Interviewer: The target is the RNA polymerase sigma70 factor from Bacteroidota: MEKEFVQIISQNQGIIHKVCSIYCDSEEDRRDLFQEILAQLWKSFPSFRSESKFSTWMYRVALNTAITSFKKNKRQPDKSGLGIENFQLAVEEYDHETEEQIKLLYKAIANLSGIEKSIVLLYLENKKYEEIAEITGITQNYVRVKMNRIKAKLKKYMNI

The starting minibinder is: MSRIDRVFEEVRRDYRRNPRRYRYEEFYTLLRWLLRAAELLGLSSSFRRRIIAFFRRQFRFFLR

The predicted pose of the binder on its target:
Amino acid sequence: MEKEFVQIISQNQGIIHKVCSIYCDSEEDRRDLFQEILAQLWKSFPSFRSESKFSTWMYRVALNTAITSFKKNKRQPDKSGLGIENFQLAVEEYDHETEEQIKLLYKAIANLSGIEKSIVLLYLENKKYEEIAEITGITQNYVRVKMNRIKAKLKKYMNI
Amino acid sequence: MSRIDRVFEEVRRDYRRNPRRYRYEEFYTLLRWLLRAAELLGLSSSFRRRIIAFFRRQFRFFLR
Repeated sequence: MEKEFVQIISQNQGIIHKVCSIYCDSEEDRRDLFQEILAQLWKSFPSFRSESKFSTWMYRVALNTAITSFKKNKRQPDKSGLGIENFQLAVEEYDHETEEQIKLLYKAIANLSGIEKSIVLLYLENKKYEEIAEITGITQNYVRVKMNRIKAKLKKYMNI
Repeated sequence: MSRIDRVFEEVRRDYRRNPRRYRYEEFYTLLRWLLRAAELLGLSSSFRRRIIAFFRRQFRFFLR
């Protein structure tokens, strides 16, 4: 069971990192959330083993953990999210306007609520609304309503 | 040590042994997310092409 769990997590830990990048700004917060998600996945692994796809299970556990942590530690929106700083190394001939728009979009996503972050993350991962509803535990109709509101929020933040 | 501590260490070891893989995965994830978001917001195809060009320059930097 330990070896099977480690293999599955190692092959799919990108899911955990994606969730952490959406919900966390600092390396300390990312480390703490990663450890909590891993603990919750370990706890639920025995009951999972035969019921659904690993990715569905991992997203459900990771996002529920992240939302709960986000509510308890309500954080003021910060400047950068999603690790965009990795692309800010000195570049002599780059498009400053495009870079500013990229940063603005990621900042807009960072200002979404915990549930809105989950919905938009899964949309960006090409999950259909039915799948988003299954993972998040809300109705498909509610996903549609939230996606329309998220789109409006992002457009407003980006002044477009 | 505890079972969960051993599991944490093995997962961290995999991450540390494969830093290029995870940097590439992160790079392509951010690009995919940005292009998908641009589509959601109805942003122009010229903006999408500029996004790709921006990330291509950053990718060359990572290859060094």

All structures and binding changes here are computed, and none has been checked by experiment.

What does mutating binder Glu26 to Leu, in helix 2, do?

Designer: Predicted binding is about the same. Glu26 has no stable partner, and leucine only grazes target Ser21, so the starting design remains the parent.

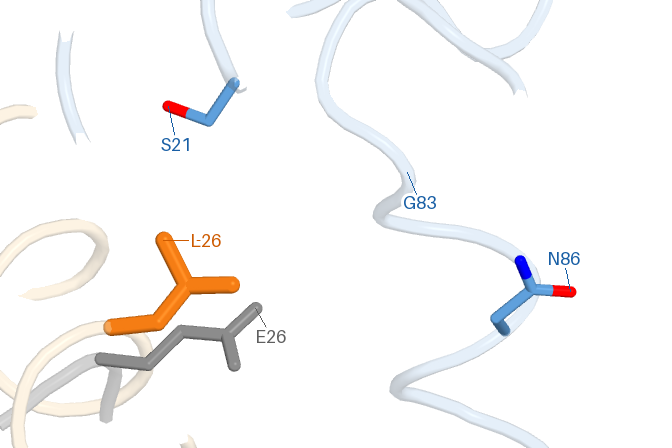
Glu26 to Leu, with the old side chain gray, the new one orange, and target Ser21, Gly83 and Asn86 blue. These views use one predicted model apiece and draw its polar contacts as dashes; the description keeps to bonds found in a majority of the models.

Interviewer: What about Glu25 to Arg with Trp33 to Asp, both in helix 2?

Designer: This mutant is predicted to bind far more weakly. Trp33 nestles among target Lys18, Ile22, Leu82, Leu121 and Leu124 and hydrogen-bonds to Glu125. Aspartate pairs with Lys18 but gives up much of that hydrophobic contact and brings negative charge near Glu125. Neither residue at binder position 25 makes lasting contact.

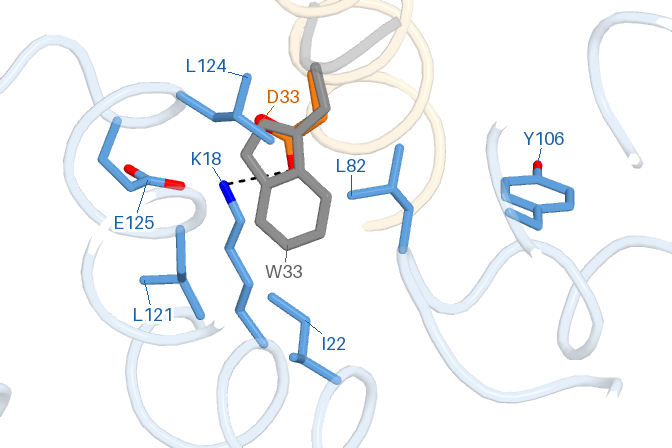
Trp33 to Asp, with target Lys18, Ile22, Leu124 and Glu125.

Interviewer: And Leu30 to Gln with Arg32 to Gln, along the same helix?

Designer: That mutant is predicted to bind more tightly and becomes the parent. Leu30 lies against target Leu82, Phe87 and Tyr106, whereas Gln30 brushes Gly83, Ile84, Phe87 and Tyr106. Gln32 trades a salt bridge with target Glu125 for a hydrogen bond to the Leu124 backbone, and removes a positive charge near Lys18. Either mutation could be responsible.

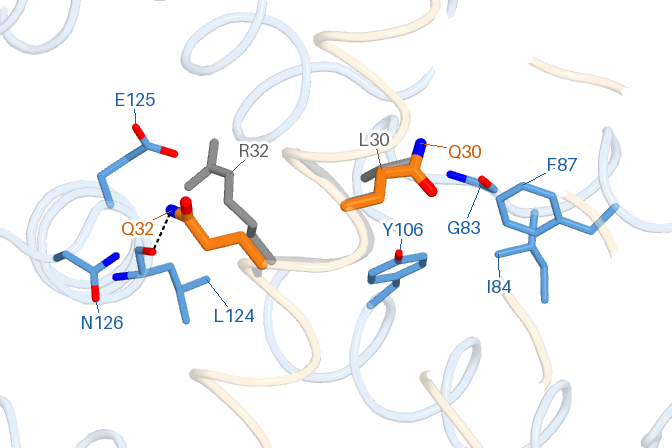
Leu30 to Gln and Arg32 to Gln, with target Gly83, Tyr106, Leu124 and Glu125.

Interviewer: Suppose Gln32 returns to Arg, alongside Phe54 to Tyr in helix 3?

Designer: Modeled binding hardly changes, so the parent stays. Arg32 regains both the attraction to target Glu125 and the repulsion from Lys18. Tyr54 keeps target Thr98, Glu99 and Ile102 but loses Ile84 and Tyr94.

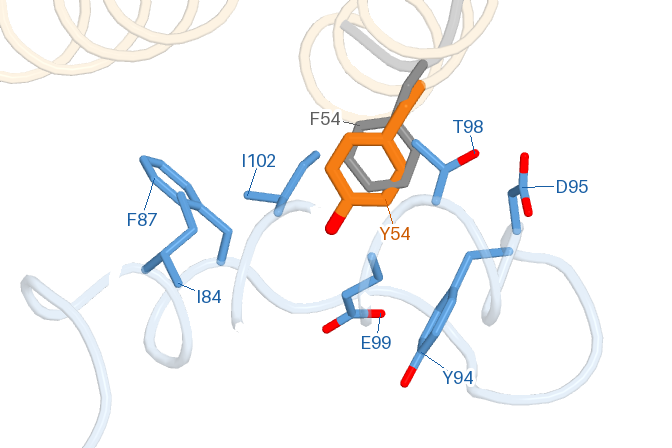
Phe54 to Tyr, with target Ile84, Tyr94 and Ile102.

Interviewer: In helix 1, how do Glu10 to Asp and Asp14 to Met fare?

Designer: The mutant is predicted to bind more weakly. Contacts with target Val6 and Ser10 persist, but methionine cannot reproduce Asp14's hydrogen bond to target Gln13, and binder Val11 and Arg21 also lose hydrogen bonds. That thinner polar network may explain the result.

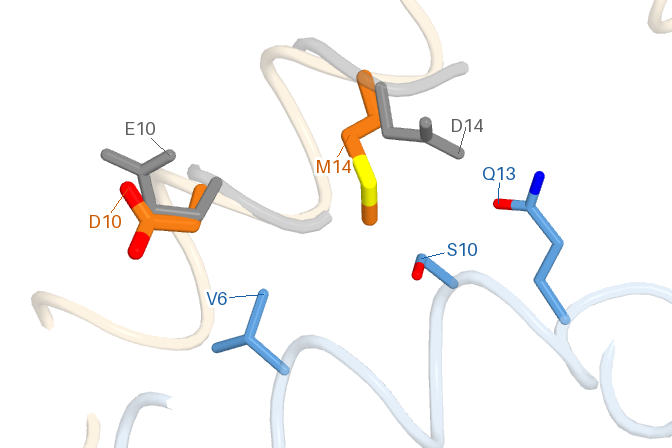
Glu10 to Asp and Asp14 to Met, with target Val6, Ser10 and Gln13.

Interviewer: What does Trp33 to Asp do alone?

Designer: Predicted binding is much weaker, so this mutation is damaging by itself. Its salt bridge to target Lys18 apparently cannot repay the loss of ring contacts with Ile22, Leu82 and Leu121, especially with Glu125 now facing a like charge.

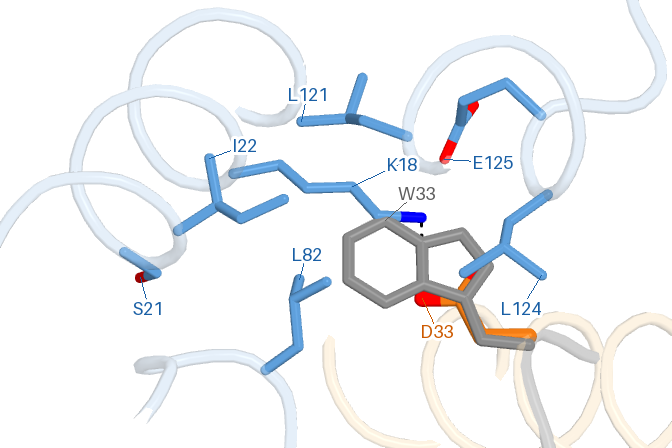
Trp33 to Asp, with target Lys18, Leu82, Leu121 and Glu125.

Interviewer: How about Arg6 to Asp in helix 1 with Arg36 to Thr in helix 2?

Designer: This one is predicted to bind far more weakly. Asp6 forfeits the salt bridge to target Glu2. Thr36 still touches target Tyr123 and Leu124 but lacks the long arginine's hydrogen bonds to Asn126 and the Tyr123 backbone. The two effects cannot be separated.

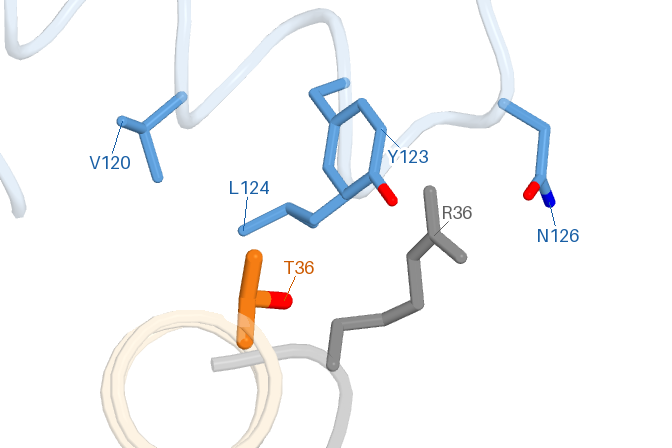
Arg36 to Thr, with target Tyr123, Leu124 and Asn126.

Interviewer: And Arg57 to Tyr with Gln58 to Val, in helix 3?

Designer: Expected binding stays level with the parent's. Tyr57 exchanges a salt bridge to target Glu93 for contact with Ala90 and Tyr94. Val58 still meets target Phe87, without the hydrogen bond to its backbone. These polar links seem replaceable.

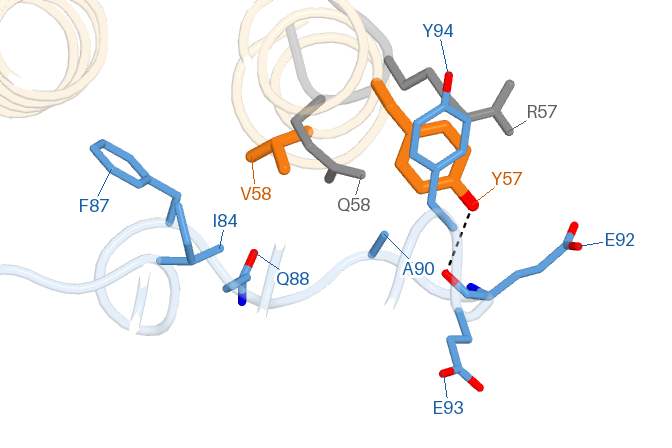
Arg57 to Tyr and Gln58 to Val, with target Phe87, Ala90, Glu93 and Tyr94.

Interviewer: What about Phe54 to Tyr by itself?

Designer: It is predicted to bind about as tightly, the ring remaining against target Glu99 and Ile102. Since adding Arg32 to this mutation also changes little, Gln30 looks the likelier source of the earlier gain.

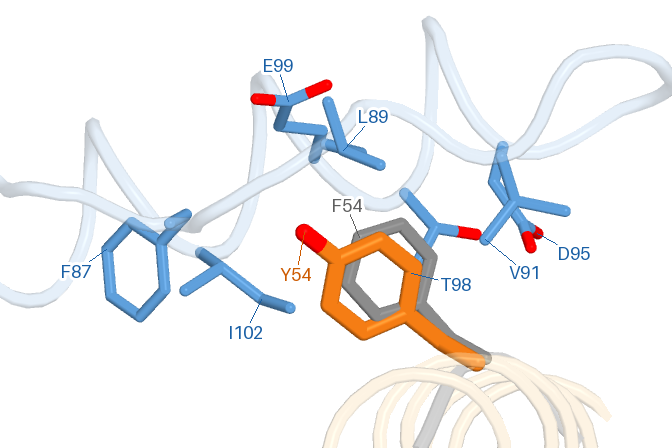
Phe54 to Tyr, with target Asp95, Glu99 and Ile102.

Interviewer: What follows from Ile4 to Leu, in helix 1, with Trp33 to Met?

Designer: The mutant is predicted to bind much more weakly. Leu4 preserves contact with target Ala39 and Trp42. Met33 reaches the hydrophobic residues around the tryptophan site but loses target Lys18 and the Glu125 hydrogen bond. Hydrophobicity alone may be insufficient there, though Leu4 could contribute.

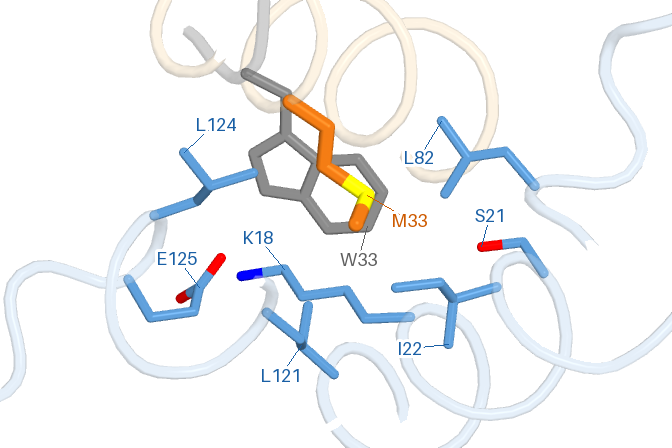
Trp33 to Met, with target Lys18, Ile22, Leu121 and Glu125.

Interviewer: And Ile4 to Lys?

Designer: It is predicted to bind more tightly and becomes the parent, retaining both glutamines. Lysine leaves target Ala39 but stays against Trp42, whose aromatic ring can suit a long, positive side chain. Elsewhere, binder Phe8 gains contact with Trp42 and binder Arg12 hydrogen-bonds to target Gln35, so the benefit may be partly indirect.

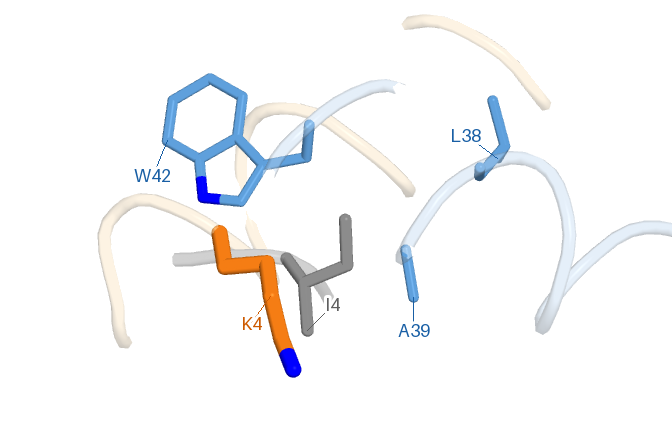
Ile4 to Lys, with target Leu38, Ala39 and Trp42.

Interviewer: Further along helix 1, what does Val11 to Met do?

Designer: Predicted binding weakens sharply. Valine fits against target Ile9, Gln13, Phe34 and Leu38. Methionine picks up Phe5 but loses Phe34 and Gln13, while binder Glu10, Asp14 and Arg21 also shed contacts. The longer side chain probably disturbs how the helix sits.

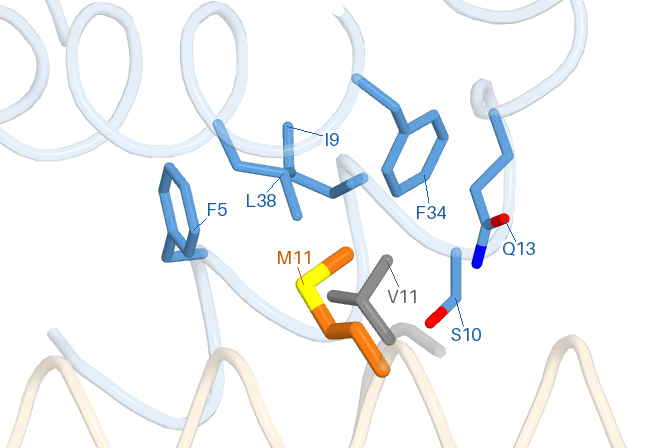
Val11 to Met, with target Phe5, Ile9, Gln13 and Phe34.

Interviewer: How does Phe54 to Tyr behave in the Lys4 parent?

Designer: Modeled binding is essentially unchanged. Tyrosine holds on to target Glu99 and Ile102 while losing Ile84, Tyr94 and Thr98, suggesting that the retained contacts suffice.

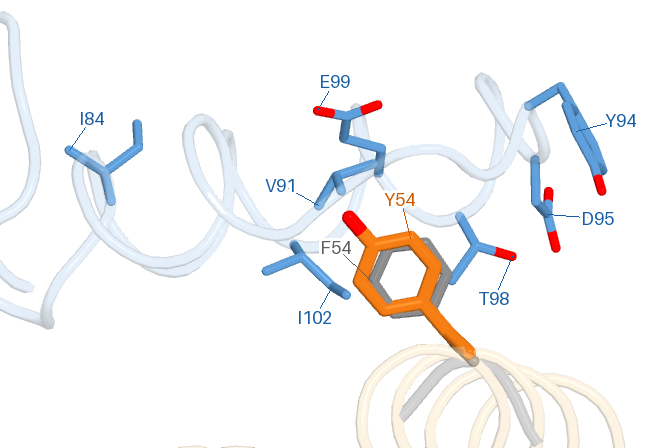
Phe54 to Tyr, with target Tyr94, Thr98, Glu99 and Ile102.

Interviewer: And Phe54 to Tyr combined with Gln58 to Arg?

Designer: The prediction is again for similar binding. Tyr54 keeps the same partners, and Arg58 hydrogen-bonds to the backbone of target Phe87 and rests against Gln88, with no evident net gain.

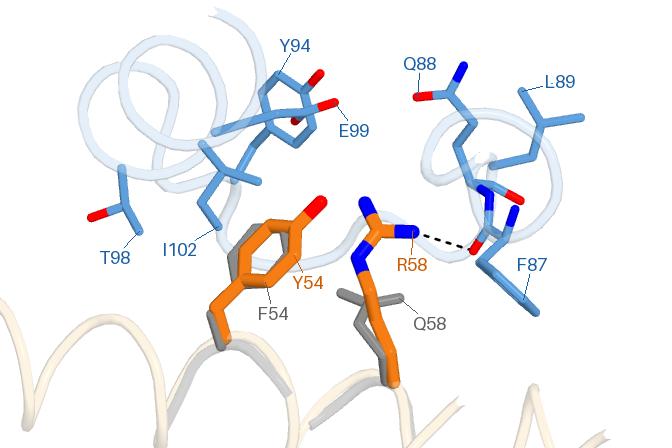
Phe54 to Tyr and Gln58 to Arg, with target Phe87, Gln88 and Ile102.

Interviewer: What about Glu25 to Arg with Arg57 to Ala?

Designer: This mutant is predicted to bind more weakly. Direct contacts explain little: Glu25 only skims target Gly14, Arg25 has no regular partner, and Ala57 swaps faint contacts with target Glu93 and Asp95 for one with Val91. Elsewhere, hydrogen bonds to target Ser10 and Gln13 disappear.

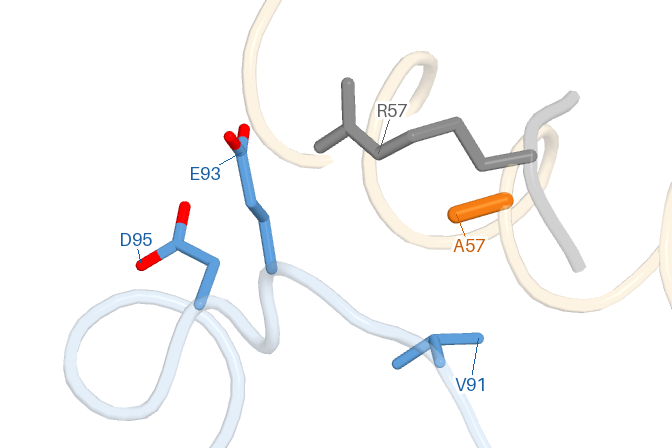
Arg57 to Ala, with target Val91, Glu93 and Asp95.

Interviewer: And Glu25 to Arg with Phe54 to Tyr?

Designer: It too is predicted to bind more weakly. Tyr54, still against target Glu99 and Ile102, is neutral alone, which points to Arg25. Binder Arg21 again loses its hydrogen bond to the target's Ser10 backbone, so the charge reversal may unsettle nearby residues.

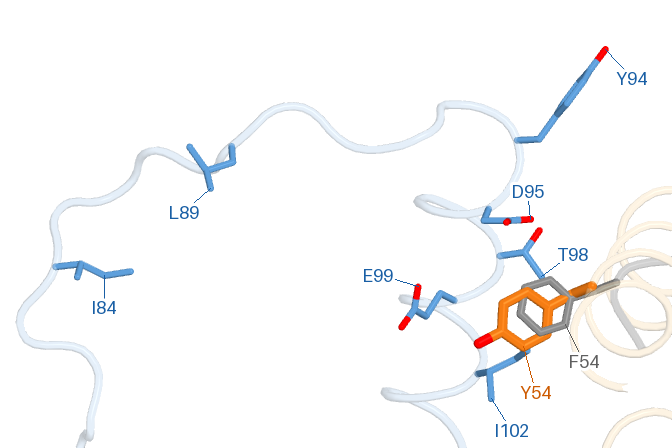
Phe54 to Tyr, with target Ile84, Glu99 and Ile102.

Interviewer: What happens next door, with Glu26 to Arg?

Designer: Predicted binding barely moves, and the parent stays. Glutamate only brushes target Asn86, and arginine finds no lasting partner, consistent with a peripheral position.

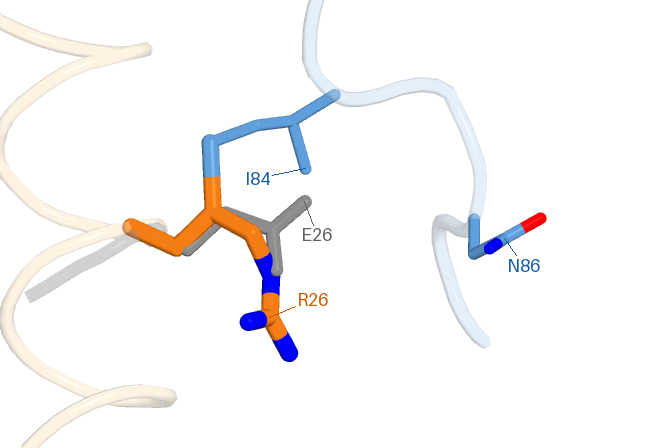
Glu26 to Arg, with target Ile84 and Asn86.

Interviewer: Which design comes out best?

Designer: The one carrying Ile4 to Lys, Leu30 to Gln and Arg32 to Gln. It has a confidently modeled interface and is predicted to bind far more tightly than the start: MSRKDRVFEEVRRDYRRNPRRYRYEEFYTQLQWLLRAAELLGLSSSFRRRIIAFFRRQFRFFLR

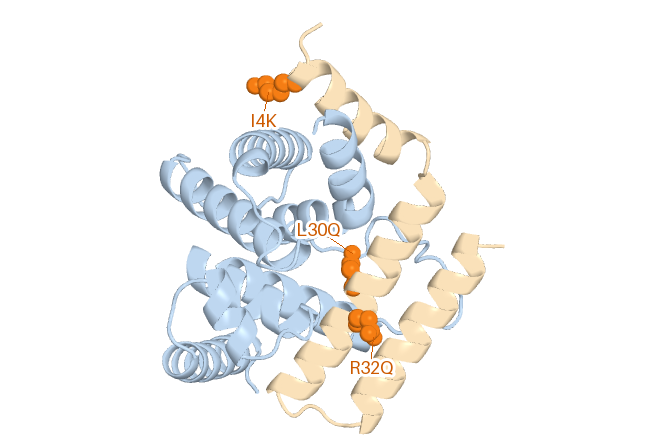
The final complex, with the target pale blue, the binder pale orange and the mutated side chains as orange spheres.

Interviewer: So what does this target want from a binder?

Designer: In helix 2, the predictions favor Trp33, whose large ring covers a hydrophobic patch while donating a hydrogen bond to target Glu125. They also favor polar Gln30, which in the final model hydrogen-bonds to target Tyr106 and the Gly83 backbone. In helix 1, they favor compact Val11, and Lys4 beside target Trp42. Arg6 and Arg36, and Glu10 and Asp14, look worth keeping, though that evidence comes from paired mutations.

Binder positions 26, 54 and 58 tolerate the substitutions tried. The predictions argue against aspartate, and probably methionine, at 33, a longer side chain like methionine at 11, and arginine at 25.